# Reading a nanobody interface with a prolyl isomerase, mutant by mutant

The target is a peptidyl-prolyl cis-trans isomerase from Actinomycetota, possibly a single domain of a larger protein. Enzymes of this class speed up rotation about the peptide bond that precedes proline. The site is a patch of aromatic and aliphatic side chains from strands, helices and loops, with charged and polar residues nearby.

Target sequence: MRKTHKLALAILPIFLITACSTDGGVDSMTNQGQSSSALPEIGGTKGSKPSITAPSGQAPSTLQSKDIFIGSGKEAIATSTLEVHYTLMAWGTGQIVESSWDRGQTATFPLNGVIAGWQQGIPGMKEGGRRLLVIPPDLGYGAQGAGGAIGPNETLVFVVDLVSVI

Starting nanobody: QLQLVESGGGLVQAGGSMRLSCAASGTYRFSYMGWHRQAPGKQRELVAKIENGIINYDDSVKGRFTISRDNTKNTVYLQMNSLKVEDTAVYYCAARPLFPSTQLYWGQGTQVTVSS

The predicted pose of the binder on its target:
């Protein structure tokens, strides 16, 4: 009886905690492995502002795209005009720069009048969908940045909800 | 959809004053809001702009025209004083949403006629 109490208590080694945290991230059936580790995690329910976990490490050098919700309505194509909600985070700071959710209204843009990362990354979305886009600077605002809110050579993290294709 | 609607144009005598307003629909934020004008037979030219917080005027209107904006109403104004006959033109509002847009959007224009 006496000998059993003492040593079992110091057993919560830190590595068990690491194993648990890695387990929690695996929901996906598919190509989640490496790219998911590098991409921001997106939370939140359909119809509300998403949460975006601030990324760490080096930003991807190419456009990355991941469907969070797959829609069932009309499909966006290169010539579409889109009604969207969106949330923008700067990769380098992990800060939300702007969100149409905070303004309480959708926004409408012709796809041919937006940054190249949207023009390349949005087609194929269907109404009701939510898509993560991680957009390197050359498909975003480049060395110029945007309005002081996006600095030079910034990687953009967009979460886009496609409300309607017009 | 983003729509820009100008108002305040009309007929005014030389030396007079006029104020133009441009209301933007929706709740967009803008990296650019400005006024351009097109006189008969000429190309559209910049009059005044606010771009990334910086105000610029065409030399022909400096000291006579003042651009301002009301961010709470998503409205840009052009106060035009000491008007000259050569200020006669259609005046267009222009704006560029901050994200993700890369293009200027234009209003339909409002006629300003300055008579001598």
């Amino acid at each position: 009886m006496r000998k059993t109490h003492k040593l079992a208590l110091a057993i919560l080694p830190i590595f068990l905690i690491t194993a648990c945290s890695t387990d929690g991230g695996v929901d996906s059936m598919t190509n989640q492995g490496q790219s998911s580790s590098a991409l921001p995690e997106i939370g939140g329910t359909k119809g509300s502002k998403p949460s975006i976990t601030a990324p760490s490490g080096q930003a991807p050098s190419t456009l990355q795209s991941k469907d969070i919700f797959i829609g069932s309505g009309k499909e966006a194509i290169a010539t579409s005009t889109l009604e969207v909600h969106y949330t923008l985070m700067a990769w380098g700071t992990g800060q939300i720069v702007e969100s149409s959710w905070d303004r309480g209204q959708t926004a409408t843009f012709p796809l041919n009048g937006v940054i190249a990362g949207w023009q390349q990354g949005i087609p194929g979305m269907k109404e009701g969908g939510r898509r993560l886009l991680v957009i390197p600077p050359d498909l975003g605002y480049g060395a110029q940045g945007a309005g002081g809110a996006i600095g030079p050579n910034e990687t953009l993290v967009f979460v886009v909800d496609l409300v309607s294709v017009i | 959809q983003l729509q820009l609607v100008e108002s305040g144009g009309g007929l005014v005598q030389a030396g007079g004053s006029m104020r133009l307003s441009c209301a933007a629909s929706g709740t967009y934020r803008f990296s650019y809001m400005g006024w351009h004008r097109q006189a008969p037979g000429k190309q559209r030219e910049l009059v005044a702009k606010i771009e990334n917080g910086i105000i610029n005027y065409d030399d022909s209107v400096k000291g006579r025209f003042t651009i301002s904006r009301d961010n709470t109403k998503n409205t840009v104004y052009l106060q035009m004083n000491s008007l000259k006959v050569e200020d006669t033109a259609v005046y267009y509002c222009a704006a560029r949403p901050l994200f993700p847009s890369t293009q200027l959007y234009w209003g339909q224009g409002t006629q300003v006629t300055v008579s001598s």

Every structure and binding outcome here comes from a computational model, and none has been measured. Residues are numbered sequentially along each chain, with no antibody numbering scheme.

At the start, the binder's CDR3 loop sets F99 and P100 against the hydrophobic patch, which includes target L88, F109, W118 and Y141, while binder T102 follows the target loop from G113 to I115. CDR1 reaches target E98, R103 and the strand from A107 to F109, and CDR2 touches target G147. All substitutions are in the binder, and each mutant is built on and compared with the template, the best design so far.

## The aromatic patch and the loop beside it

The first mutant combines N to D at position 52 with P to V at position 100, and computed binding goes up. Valine keeps proline's packing against target F109, V114 and W118 and its backbone hydrogen bond with I115. It also reaches target Y86 and F158 and makes a backbone hydrogen bond to Y141, plausibly through the amide hydrogen that proline lacks. Meanwhile, binder position 52 loses steady contact with target G147, and binder F99 loses its backbone bond to target Y86. Valine looks the likelier contributor, though the pair cannot establish that. Both substitutions enter the template.

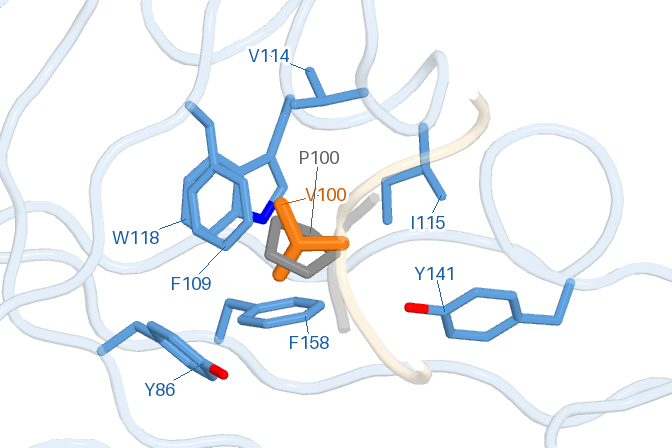
P to V at position 100, with the old side chain in gray, the new one in orange, and target residues including Y86, F109, W118 and F158 in blue. Dashes in these pictures mark polar contacts in a single prediction; the text counts only contacts that most of the models share.

T to W at position 102 gives a predicted loss. The backbone bond with target G113 and the packing against I115 survive, but threonine's side-chain hydrogen bond to G113 and its contact with V114 disappear. Binder F99 also loses touch with target A146. The large indole probably fits this loop less closely than a compact side chain does.

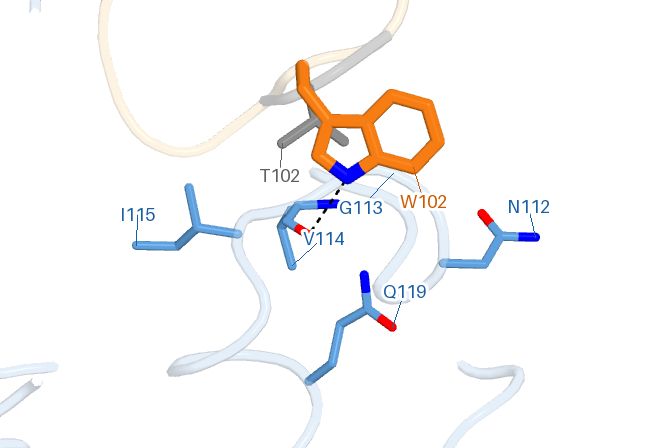
T to W at position 102, beside target G113, V114 and I115.

With L to H at position 98 and V to L at position 100, computed binding goes down sharply. In the template, L98 only grazes target Y141, A146 and G147, whereas V100 is surrounded by hydrophobic target residues. The model cannot place the mutant reliably, so there are no new contacts to read. The longer leucine may crowd the patch, but histidine could also be responsible.

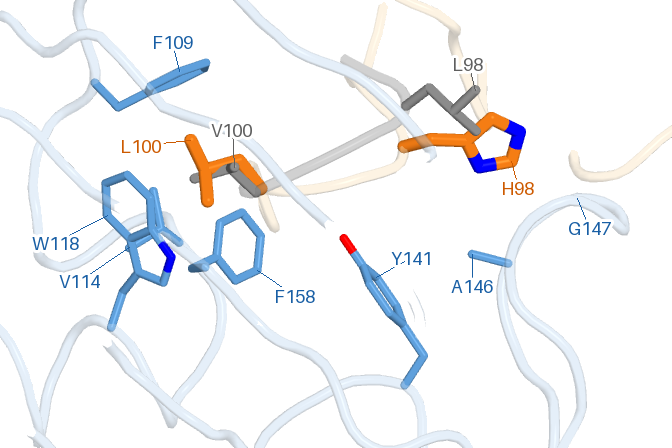
V to L at position 100 and L to H at position 98, with target F109, W118, Y141 and A146.

## The strand around target F109 and the CDR1 edge

The mutant carrying S to W at position 101 and Y to F at position 105 underperforms in silico. Serine rests against target F109 and hydrogen-bonds to the backbone of G113. Tryptophan gives up that bond and spreads across target T108, F109 and P110. Binder position 105 loses its faint contact with the same stretch, while binder R29 gains a hydrogen bond to the backbone of target V97. Broader packing at one position does not guarantee a better design.

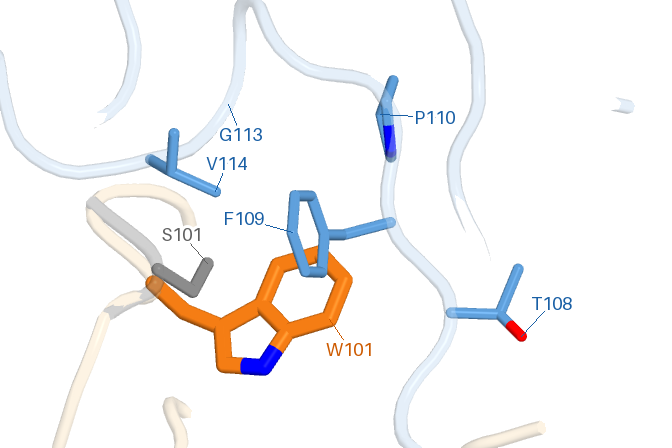
S to W at position 101, next to target T108, F109, P110 and G113.

Pairing T to D at position 27 with S to F at position 101 brings a large predicted loss. Aspartate still touches target R103, but it loses threonine's hydrogen bonds to R103 and Q105 and forms no salt bridge despite its opposite charge. Phenylalanine keeps the contact with target F109 without serine's bond to G113. Lost hydrogen bonding at either position may explain the result.

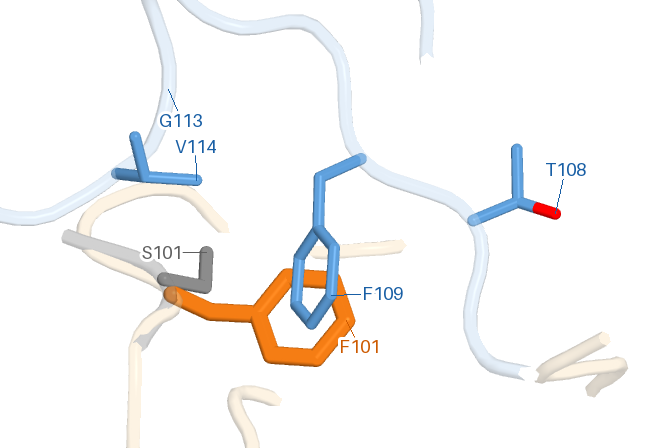
S to F at position 101, with target T108, F109, G113 and V114.

For R to K at position 29 together with S to D at position 101, the predicted effect is strongly negative. The template's R29 forms a salt bridge with target E98, and the mutant yields no dependable arrangement of the complex. Lysine keeps the charge with a shorter reach, while aspartate would bring a negative charge close to the ring of target F109. Either could be costly.

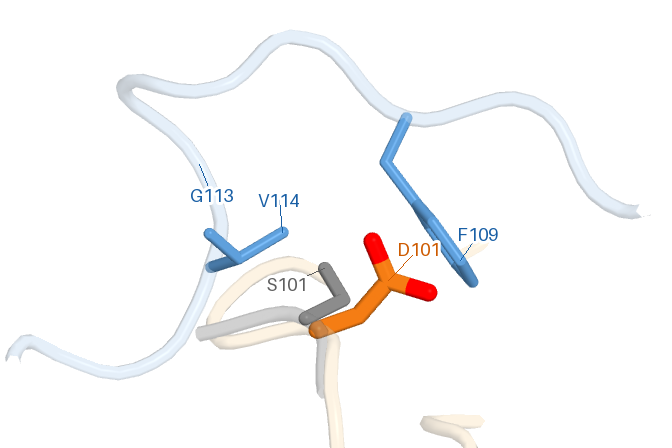
S to D at position 101, near target F109, G113 and V114.

R to Y at position 29 and T to P at position 102 together send computed binding far down. The binder's placement is uncertain, so any explanation rests on the template. Tyrosine cannot replace the salt bridge to target E98. Proline has neither a hydroxyl nor an amide hydrogen, which could undo threonine's hydrogen bonds with target G113.

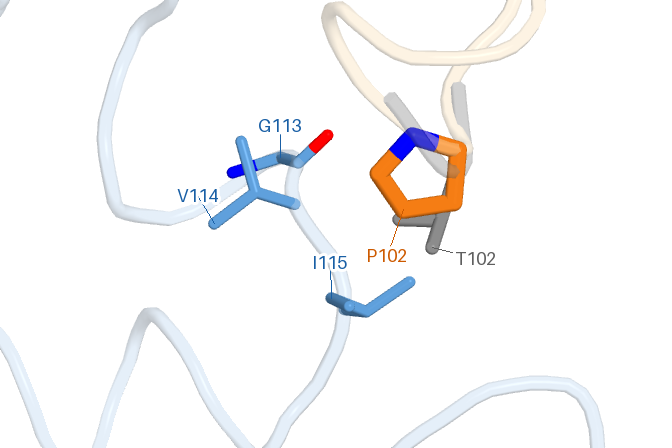
T to P at position 102, with the mutant overlaid on the template's pose beside target G113, V114 and I115.

Another mutant joins T to Y at position 27 with S to W at position 101, and it underperforms in silico by a wide margin. Tyrosine lies against target R103 and Q105 and bonds to R103 through its backbone, but threonine's side-chain hydrogen bonds are gone. Tryptophan contacts target F109 and P110, again without the bond to G113. Small hydroxyl-bearing residues may suit both positions, although neither is changed alone.

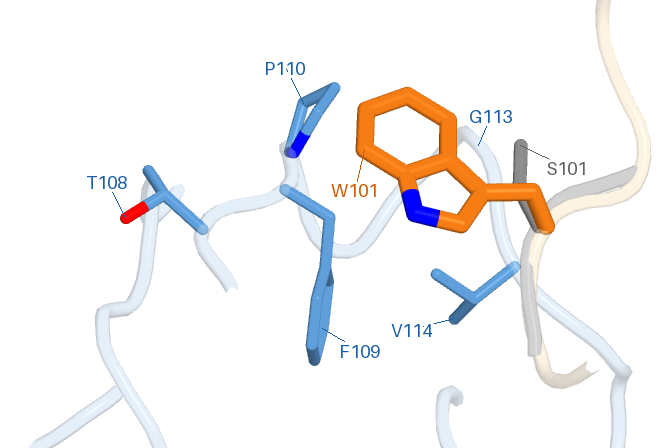
S to W at position 101, shown with target F109, P110 and G113.

## The hydrophobic center and its rim

G to Y at position 26, combined with V to H at position 100, produces a large predicted loss. The template's glycine only brushes target Q105, and the mutant has no trustworthy modelled pose. Histidine would put a polar ring where valine meets target F109, V114 and W118, which seems a poor match. Replacing glycine might also alter the shape of CDR1.

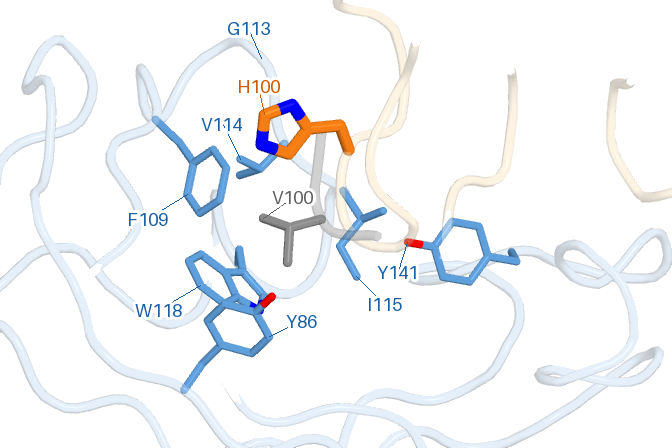
V to H at position 100, among target Y86, F109, W118 and Y141.

After F to N at position 99, computed binding drops steeply. Phenylalanine lies against target L88, V97, E98, Y141, A146 and A149, and with asparagine the model settles on no convincing complex. Since this substitution stands alone, the loss belongs to position 99. A short polar amide presumably cannot cover this mostly nonpolar surface.

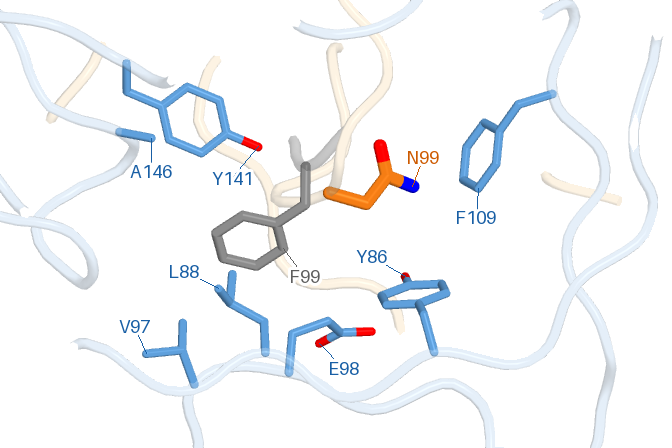
F to N at position 99, with target L88, V97, E98 and Y141.

L to V at position 98 plus T to I at position 102 leaves computed binding about level. Valine skims target Y141, A146 and G147 as lightly as leucine does. Isoleucine loses the side-chain hydrogen bond to target G113, yet keeps the backbone bond and packs along G113, V114 and I115. This suggests that threonine's hydroxyl is dispensable when a similarly branched side chain preserves the packing. The template stays as it is.

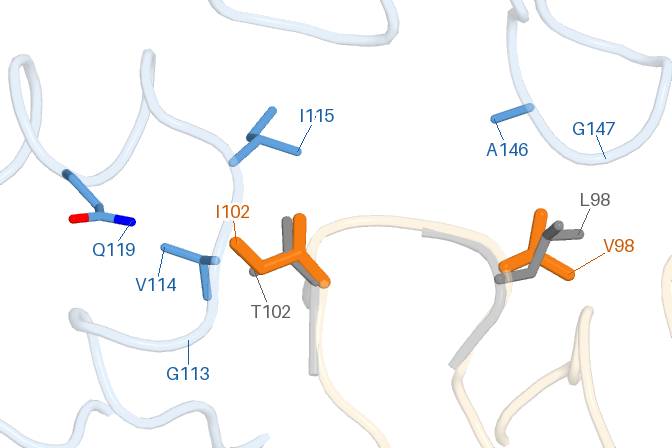
T to I at position 102 and L to V at position 98, with target G113, V114, I115, A146 and G147.

The mutant with L to R at position 98 and F to M at position 99 outperforms the template in silico. Where leucine hardly engages, arginine forms a salt bridge with target E98, hydrogen-bonds to the backbone of V97 and rests on A149. Methionine retains contact with target L88, E98 and Y141, giving up V97, A146 and A149 while adding I150. Binder P97 also comes against target F109. The new charge pair is an appealing explanation, but its share cannot be separated from methionine's. Both substitutions are carried forward.

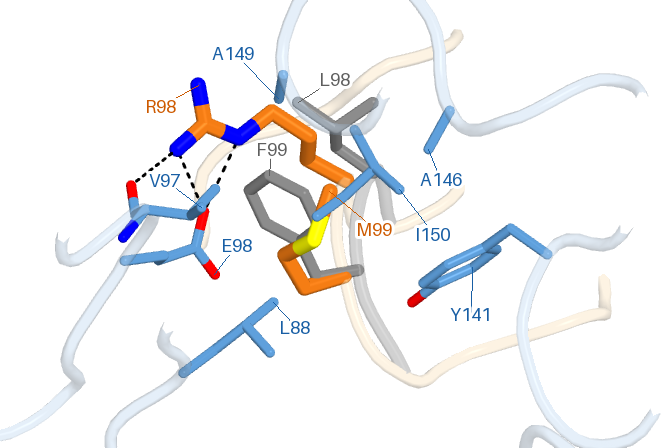
F to M at position 99 and L to R at position 98, with target L88, V97, E98, A149 and I150.

When Y to F at position 28 accompanies V to A at position 100, the predicted effect is strongly negative. Without its hydroxyl, position 28 loses the hydrogen bond to the backbone of target T108, and it touches A107 but no longer F109. Alanine keeps valine's backbone bonds but falls short of target Y86, V114 and F158. Binder M99 picks up target Y86, while binder R98 loses its bond to target V97. Both substitutions thin the interface, so both may contribute.

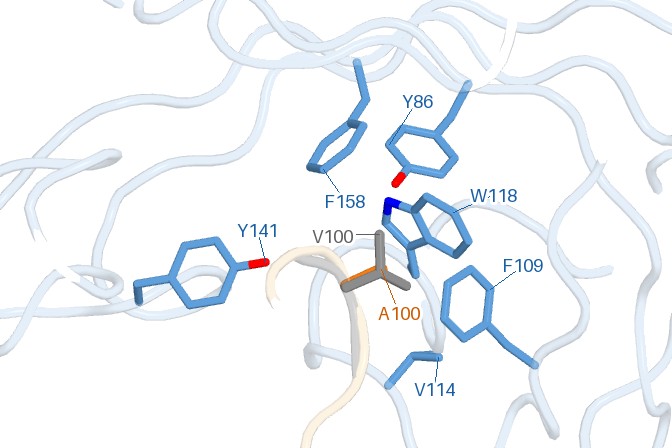
V to A at position 100, amid target Y86, F109, V114, W118 and F158.

V to P at position 100 restores the starting residue and causes a large predicted loss. Proline keeps most of the packing and the backbone bond with target I115, but loses the contact with Y86 and the backbone bond to Y141. Binder M99 adjusts, gaining a backbone bond to target Y86 and trading contact with E98 for V97. This single substitution shows that the model prefers valine to proline in this template, probably for its shape and its free backbone amide.

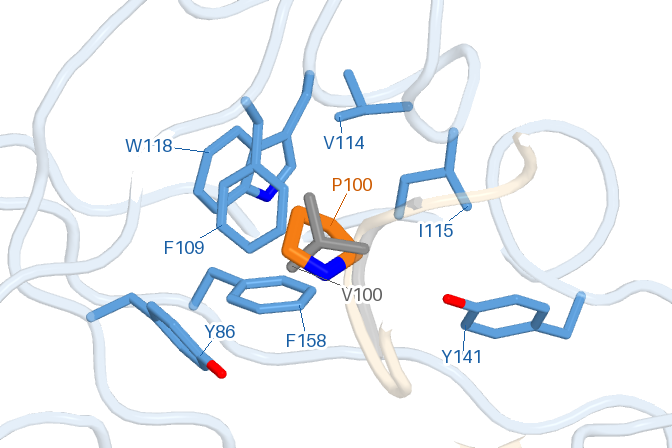
V to P at position 100, with target Y86, F109, I115, W118 and Y141.

## CDR1 and the rim near target E98

F to L at position 30 yields a predicted gain. Neither residue makes steady contact with the target, so the contacts do not explain the result. An indirect effect on the shape of CDR1 is possible. Leucine joins the template.

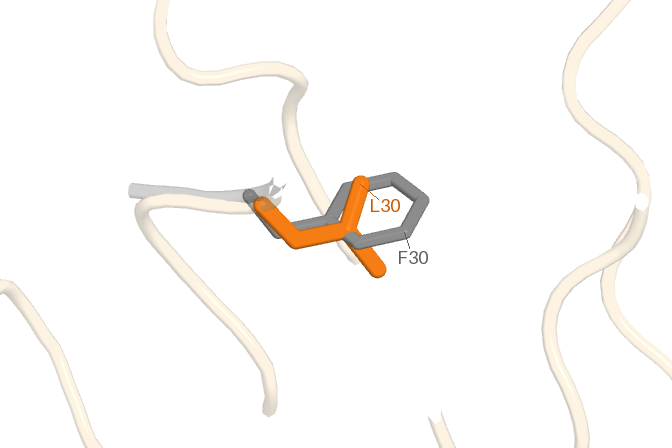
F to L at position 30, with no target residue close enough to be drawn.

With R to W at position 98, computed binding goes down by a large margin. Tryptophan lies against target V97, E98, A149 and I150, but the salt bridge to E98 and the hydrogen bond to V97 vanish. Binder R29 pairs with target E98 instead. Binder M99 exchanges target I150 for Y86 and F158, and binder V100 loses target Y86. Arginine's polar contacts appear to be worth more than the added packing, and the indole may also disturb its neighbors.

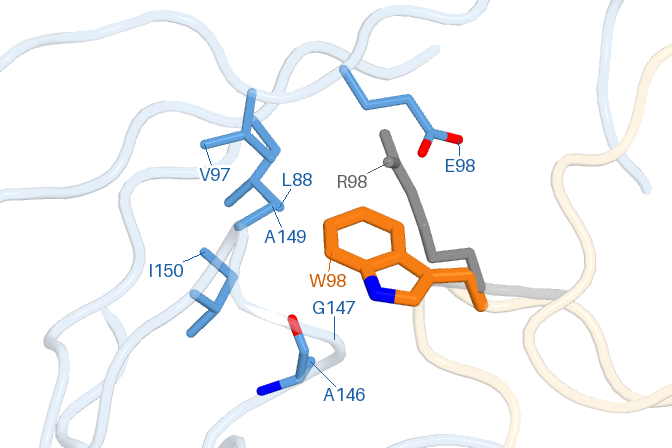
R to W at position 98, beside target V97, E98, A149 and I150.

## The whole interface

The best design carries F to L at position 30, N to D at position 52, L to R at position 98, F to M at position 99 and P to V at position 100. It far outperforms the starting nanobody in silico, and its interface is predicted with confidence.

Final sequence: QLQLVESGGGLVQAGGSMRLSCAASGTYRLSYMGWHRQAPGKQRELVAKIEDGIINYDDSVKGRFTISRDNTKNTVYLQMNSLKVEDTAVYYCAARPRMVSTQLYWGQGTQVTVSS

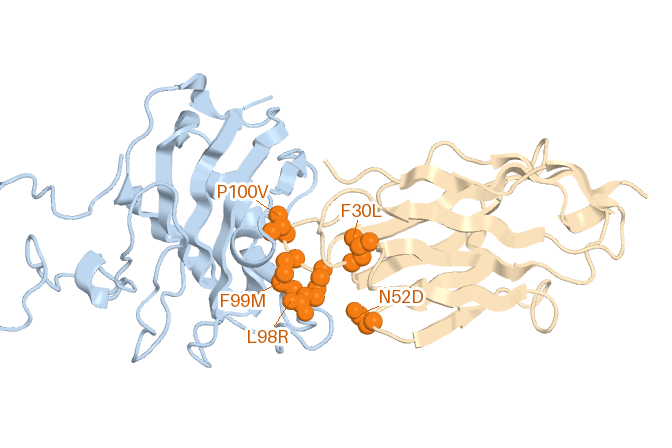
The whole final complex, with the target in pale blue, the binder in pale orange and the side chains that differ from the start as orange spheres.

The predictions favor an interface carried by binder positions 98 to 102. Position 100 does best with valine, a compact hydrophobic residue that fits among the target's aromatic rings while its backbone bonds to target I115 and Y141. Position 99 suits a sizeable nonpolar side chain, such as methionine or phenylalanine. Arginine at 98 complements target E98, serine remains the choice at 101, and threonine or isoleucine at 102 follows the target's G113 loop.

In CDR1, the favored design keeps T27 and Y28 for their contacts with target R103, Q105 and the strand around T108, and it has leucine at 30 for reasons the contacts leave open. Binder D52 touches target G147 in the final model, but its own contribution is unknown.

The predictions argue most directly against tryptophan at 98 or 102, asparagine at 99 and proline at 100. With less certainty, because the evidence comes from paired substitutions, they also disfavor alanine, leucine or histidine at 100, aromatic or acidic residues at 101, and proline at 102.